Designing a minibinder against the transcriptional repressor NrdR

A tyrosine, offering both an aromatic ring and a hydrogen-bonding hydroxyl, stands beside a pair of leucines at this site on NrdR, a transcriptional repressor from unclassified Candidatus Saccharibacteria. An 85-residue minibinder meets the site with its second and third helices. All structures and binding effects here are computed predictions, not experimental findings.

Target sequence: MVCVYCGNDTAVTNSRLQKRSNQVWRRRQCKACRAVFTTLEAIDIPTTLIVDSRGRSEPFLPDKLYTEVLLALQDRKDAYVAAREATNTIIKELLKLPDKPLFHPEQISRVVGAVLKRLDRRAYLRYAAEHPSLQ

Starting binder: MSRLLRRFDRLLEELAKLAKEYDDDYAEDIYYNFRRLKRMVKRQMRRARGDEEDQREVEEEMKNFLELIEYFIEELEKRYKKKKQ

The two are predicted to dock like this:
């Protein structure tokens, strides 16, 4: 990891595993300009999960899921926050499935539907209208 | 806001062109979602009239969506680069 300010080499001065988020927090110091900053290491979901759509592989894109979830929650005052939180929950549920890392769109839709049904019945119905496998 | 909406329309046209050129349901799905998101943002701007904080929030989310569309166009172009080989 290079310095965010000057691009020279950095050294890690402290590291912590954040168990709830499954992220590694690191404190770094630039060897040249001596600036201190922090980084977070996380799982790269697009390169980890794969969607099999009719025999074709495509990356699982969390932001694509987020846009679909946001559209379902669009009537809520807290739509943006709720959609981000629901998307994170859906991803956690997908990672628990035995089919990982390869999913079909129908499996994803079922998990989304289940999460939305618990969260907001109207959002679930709106989502299901666009996803025939839930009808 | 009108400048952001015009840019949104240009990017939507690019998505539609990619989806049609490659007959790709994945690209069409992305296009359809952003078309619906554009309508949602326009509704939010109408509701935000008279509230400067709400207007800034909606405008910031519009900028975030523009970045997302650009990201997806790039990802789709990578996907289709393999097909040209």
């Amino acid at each position: 990891m290079v310095c965010v300010y000057c691009g020279n080499d950095t050294a890690v001065t402290n590291s912590r595993l954040q168990k709830r988020s499954n992220q590694v927090w690191r404190r770094r110091q630039c060897k040249a300009c001596r600036a201190v900053f922090t980084t977070l290491e996380a799982i790269d979901i697009p390169t980890t999960l794969i969607v099999d759509s009719r025999g074709r592989s495509e990356p699982f894109l969390p932001d694509k899921l987020y846009t679909e979830v946001l559209l379902a929650l669009q009537d809520r005052k807290d739509a943006y926050v709720a959609a981000r939180e629901a998307t994170n929950t859906i991803i956690k549920e997908l990672l628990k499935l035995p089919d990982k890392p390869l999913f079909h769109p129908e499996q994803i839709s079922r998990v989304v539907g289940a999460v939305l049904k618990r969260l907001d019945r109207r959002a679930y119905l709106r989502y299901a209208a666009e996803h025939p496998s839930l009808q | 806001m009108s400048r952001l909406l015009r840019r949104f329309d240009r990017l939507l046209e690019e998505l539609a062109k990619l989806a049609k050129e490659y007959d790709d349901d994945y690209a069409e799905d992305i296009y359809y979602n952003f078309r619906r998101l554009k309508r949602m943002v326009k509704r939010q701007m109408r509701r935000a009239r008279g509230d400067e904080e709400d207007q800034r929030e909606v405008e910031e989310e519009m900028k975030n969506f523009l970045e997302l569309i650009e990201y997806f166009i790039e990802e789709l172009e990578k996907r289709y680069k393999k097909k040209k080989q």

Every replacement is in the binder, and each variant is made from, and compared with, the best design so far.

Suppose R36→V and F72→H are introduced together, where R36 rests against target L71 and E130, and F72 against target L61, D63 and K64. What happens to binding?

Prediction: Binding decreases sharply, and no reliable complex emerges. Shortening one side chain and making the other more polar may weaken the grip of both helices, but their effects cannot be separated.

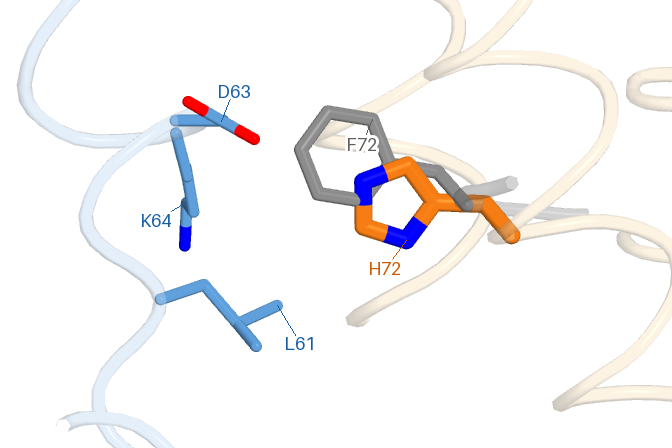
F72→H beside target L61, D63 and K64, with the old side chain gray, the new one orange and target residues blue. Throughout, dashed lines are the polar contacts of just the one model drawn; some don't hold up in repeat predictions, and the text doesn't count them.

Binder Q44 hydrogen-bonds to target Y80 and lies against it, while binder L68 touches target D63. How do Q44→H and L68→H affect binding strength?

Prediction: Binding strength is essentially unaffected, and neither is kept. H44 preserves both interactions with Y80 and hydrogen-bonds to the backbone of target Q74, while H68 hydrogen-bonds to D63. Lost packing at binder F65 and F72 may offset these gains.

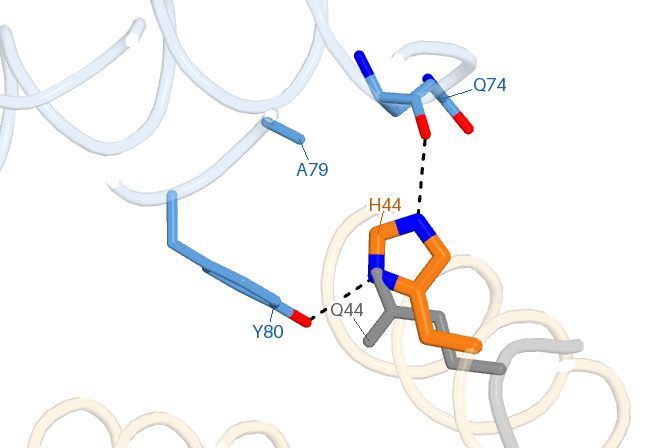
Q44→H with target Q74, A79 and Y80.

Would K83→E, replacing a lysine near the likewise positive target R56, destabilise the complex?

Prediction: No, stability likely stays the same, so the lysine remains. E83 forms a salt bridge with R56, but such a pair may be worth little near the binder's end, where water can compete for both charges.

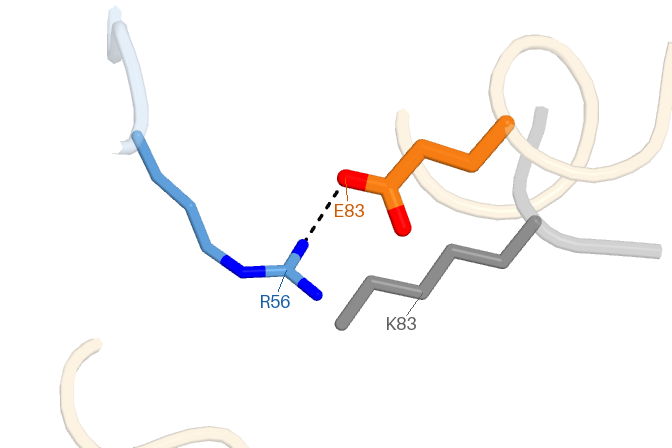
K83→E with target R56.

Binder R43 hydrogen-bonds to target Q74. Does the R43→N variant outperform the best design so far?

Prediction: No, they perform alike, and R43 stays. The shorter asparagine makes no lasting contact with the target, which suggests that the hydrogen bond contributes little.

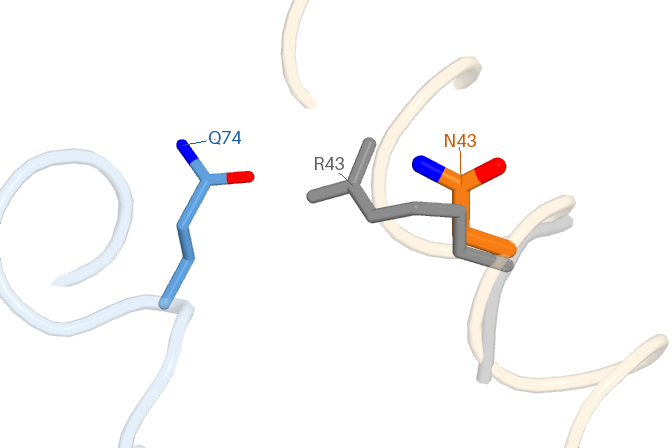
R43→N with target Q74.

In the binder's second helix, N33 touches target L71, and L37 nestles among target T67, L70 and L71. Is N33→M with L37→P an upgrade?

Prediction: No, it is a large downgrade, with no dependable binding arrangement. Proline lacks the backbone hydrogen that a helix needs and probably disrupts this central stretch, although the methionine may share the blame.

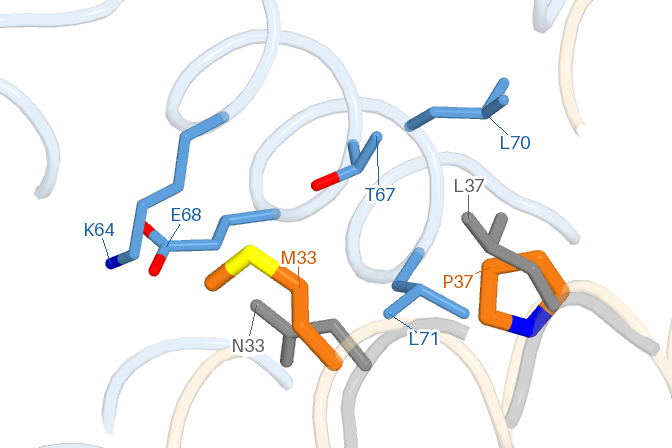
N33→M and L37→P, overlaid on the earlier design's pose, with target K64, T67, E68, L70 and L71.

Binder D25 only grazes target R54. What happens to binding with D25→Q?

Prediction: Binding decreases greatly. Q25 finds no stable partner, and the contacts do not explain so large a loss. Aspartate may help through longer-range attraction or by stabilising the start of the second helix.

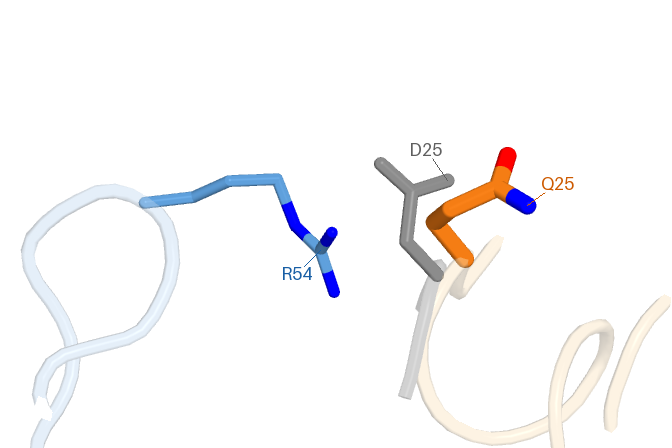
D25→Q with target R54.

Binder E61, in the third helix, leans on target Y80. What is the impact of E61→W on binding strength?

Prediction: Binding strength decreases. Tryptophan still touches Y80 but gains no new partner, so its bulk may be awkward to accommodate here.

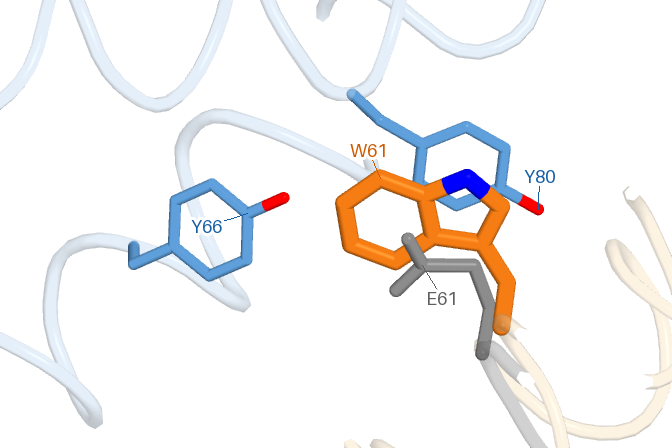
E61→W with target Y66 and Y80.

Binder M40 fits among target L70, Q74 and Y80. Would you expect M40→E to destabilise the complex?

Prediction: Yes, the complex is likely severely destabilised, and the binder can no longer be placed with confidence. Burying a charge against leucine and an aromatic ring probably costs too much in lost hydration.

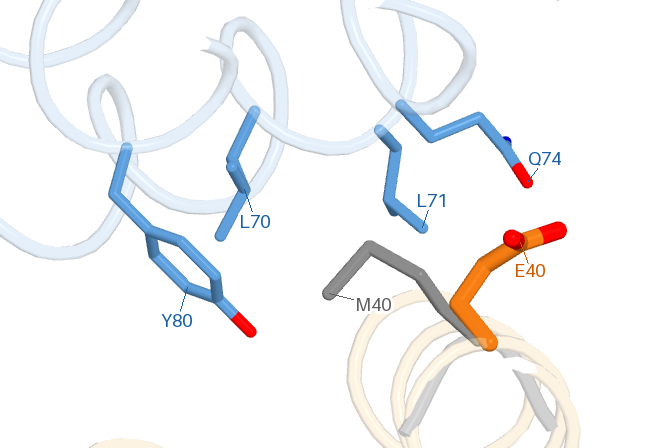
M40→E, overlaid on the earlier design's pose, with target L70, L71, Q74 and Y80.

Binder D25 brushes target R54, and binder R36 lies along target L71 and E130. Does a variant with D25→T and R36→Y outperform the best design so far?

Prediction: No, it underperforms badly and has no convincing bound pose. Each replacement removes a charge that complements a nearby target residue, so either could be responsible.

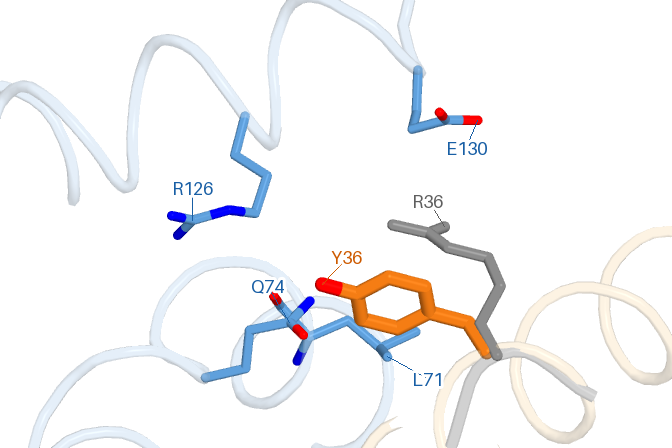
R36→Y, overlaid on the earlier design's pose, with target L71, Q74, R126 and E130.

Binder E61 and F65 both touch target Y80, and F65 also reaches target L70. Is E61→K with F65→M an upgrade?

Prediction: No, it is a steep downgrade. Both new residues still meet Y80, M65 misses L70, and binder N33 gains a hydrogen bond to target T67. These modest shifts hardly explain the drop, though the charge reversal may contribute.

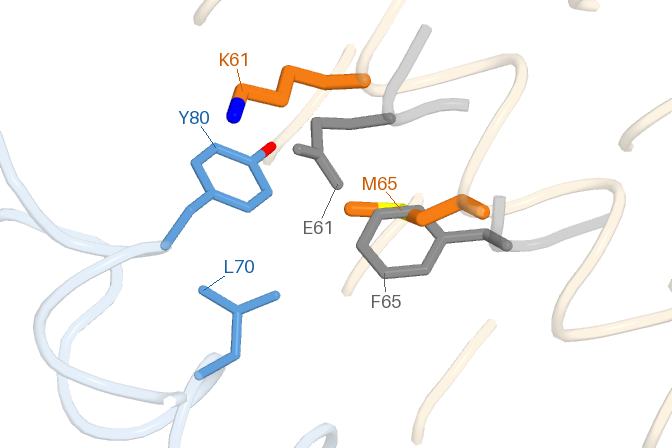
F65→M and E61→K with target L70 and Y80.

Suppose Q44→S shortens the glutamine that both rests on and hydrogen-bonds to target Y80. What happens to binding?

Prediction: Binding decreases markedly. Serine scarcely reaches Y80, and a new hydrogen bond from binder N33 to target T67 does not compensate. Since the variant containing H44 holds its ground, this position seems to need length as well as polarity.

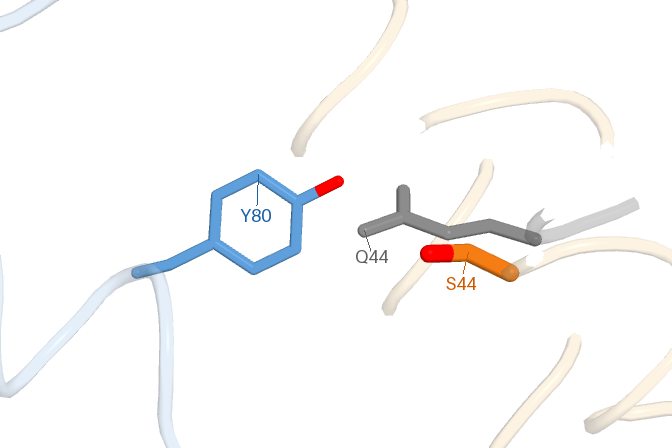
Q44→S with target Y80.

Binder K83 holds its positive charge near target R56. How does K83→W affect binding strength?

Prediction: Binding strength increases, and this variant becomes the best design so far. W83 has no persistent target contact. Relief of charge repulsion may help, but glutamate also removes that repulsion without benefit, so the contacts leave the gain unexplained.

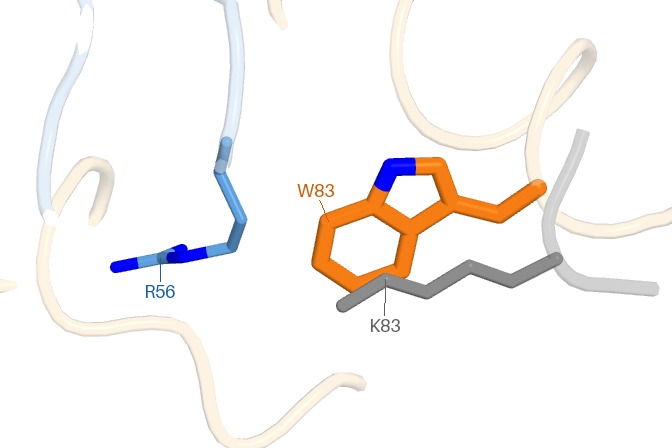
K83→W with target R56.

Would M40→T, at the methionine lodged among target L70, Q74 and Y80, destabilise the complex?

Prediction: Yes, it is likely greatly destabilised, with no trustworthy pose. Threonine is uncharged, but short, polar and less suited to helices. Together with the glutamate result, this suggests a need for a long, nonpolar side chain.

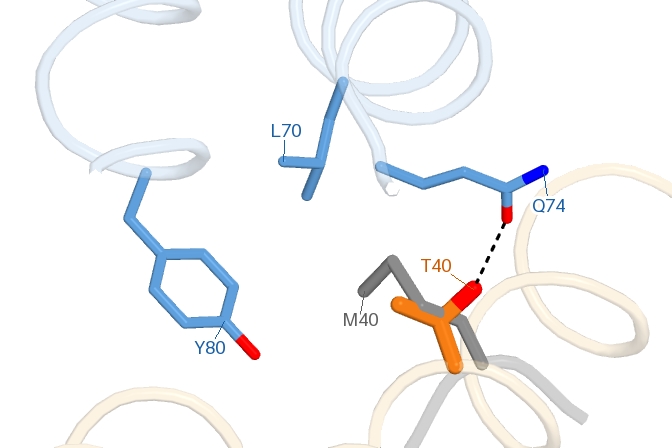
M40→T with target L70, Q74 and Y80.

Binder Y32 makes only glancing contact with target E130. Does the Y32→F variant outperform the best design so far?

Prediction: No, the two perform alike, and Y32 stays. Without the hydroxyl, the ring has no regular target contact, so that group appears dispensable.

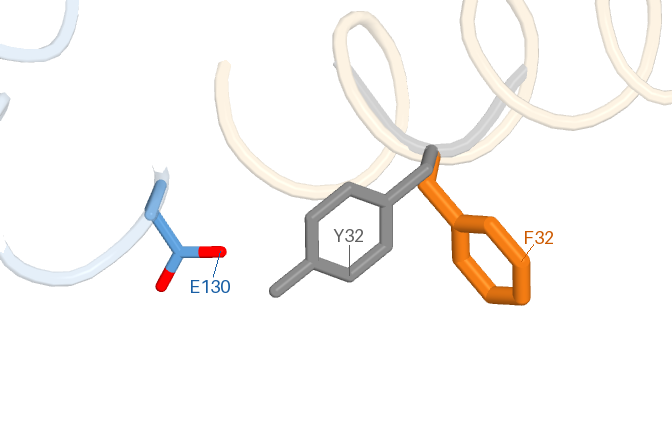
Y32→F with target E130.

Is E61→N with F65→L an upgrade, given that both original residues touch target Y80 and F65 also meets target L70?

Prediction: Yes, it is an upgrade, and both replacements are carried forward with W83. N61 and L65 still touch Y80, the contact from position 65 to L70 goes, and binder L68 now reaches target Y66. Smaller side chains may let the third helix settle more comfortably, though neither replacement can be credited alone.

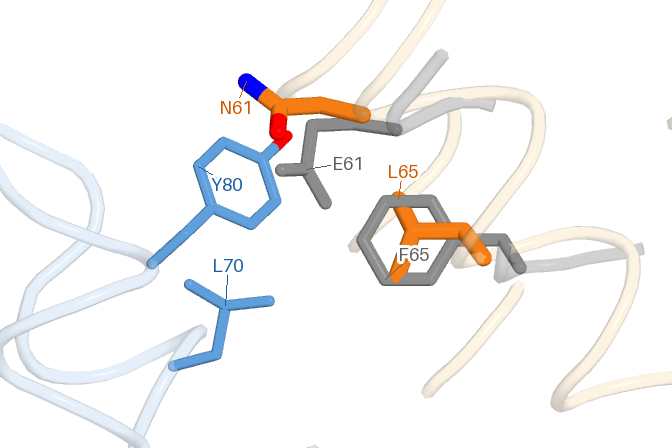
F65→L and E61→N with target L70 and Y80.

Binder Y32 skims target E130, and binder R79 now skims target E58. What happens to binding with Y32→R and R79→F?

Prediction: Binding stays about level, and the pair is not kept. R32 has no settled partner, F79 lies against target R56, E58 and P59, and binder D25 gains a salt bridge with target R54. Extra contacts at this rim seem to add little.

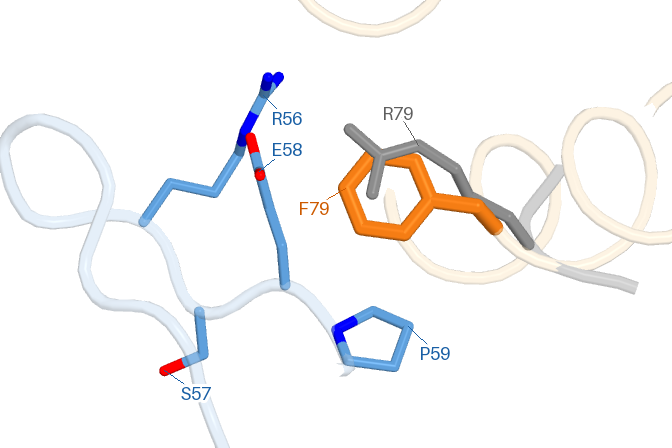
R79→F with target R56, S57, E58 and P59.

Binder L68 sits against target D63 and Y66, while binder E75 just reaches target L61. What is the impact of L68→F with E75→Y?

Prediction: Binding strength decreases. F68 keeps the same partners, and Y75 rests on target P59 and L61. The added rings may crowd the third helix against the target, but the contacts show no clear cause.

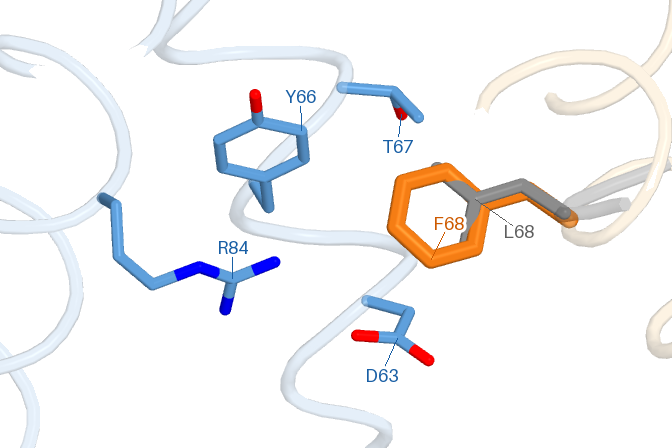
L68→F with target D63, Y66, T67 and R84.

Binder I30 touches target K64, and binder F34 touches target T67. Would you expect I30→P with F34→Y to destabilise the complex?

Prediction: Yes, the complex is likely destabilised. Both positions keep their partners, and binder D25 gains a salt bridge with target R54, but binder F72 loses target D63 and K64. Proline may distort the second helix, though the tyrosine could also matter.

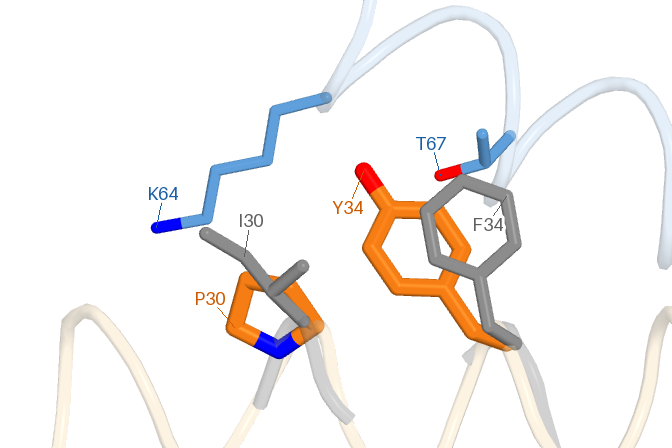
I30→P and F34→Y with target K64 and T67.

Binder N64 has no consistent target contact, while binder F72 lies across target L61, D63 and K64. Does a variant with N64→L and F72→M outperform the best design so far?

Prediction: No, they perform alike, and neither replacement is kept. L64 brushes target Y66 and Y80, while M72 retains D63 and K64. Binder E75 picks up target L61 and binder Y71 meets target D63, perhaps making up for the missing ring.

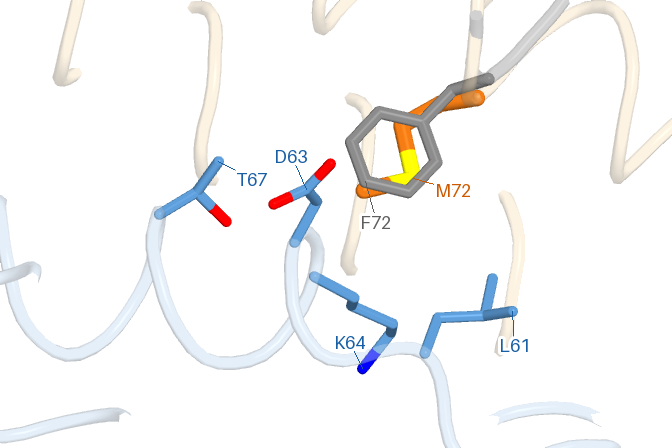
F72→M with target L61, D63, K64 and T67.

The best design overall carries E61→N, F65→L and K83→W. It is predicted to bind far better than the starting design, and its interface is modelled with confidence.

Final binder: MSRLLRRFDRLLEELAKLAKEYDDDYAEDIYYNFRRLKRMVKRQMRRARGDEEDQREVEENMKNLLELIEYFIEELEKRYKKWKQ

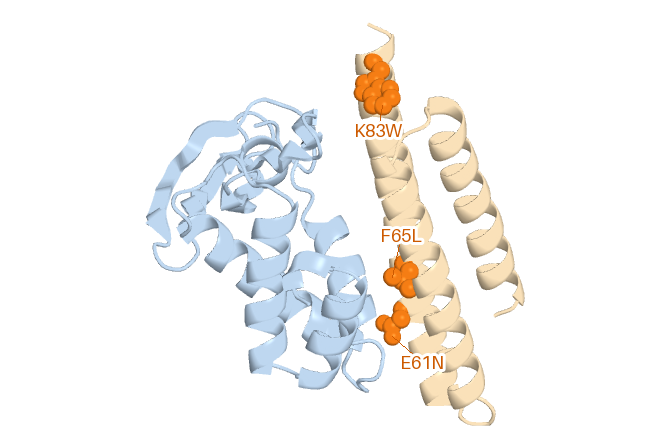
The whole final complex, with the target pale blue, the binder pale orange and side chains that differ from the start as orange spheres.

What does this target want from a binder? The predictions favor an intact second helix covering target T67, L70, L71 and Y80. The clearest preferences are a long, nonpolar side chain at binder position 40 and one at 44 that can reach and hydrogen-bond to target Y80. Binder D25 is worth keeping despite its faint contact. Binder L37 and R36, which forms a salt bridge with target E130 in the final model, also appear important, though that evidence comes from paired replacements.

On the binder's third helix, the predictions favor the compact pair N61 and L65 against target Y80, a moderately sized residue at 68, nonpolar packing at 72 and, for unclear reasons, tryptophan at 83. Positions 32, 43 and 79 appear tolerant. They argue against proline in the second helix, charged or short polar residues at 40, a short side chain at 44 and great bulk at 61, and they give little reward for simply adding contacts at the rim.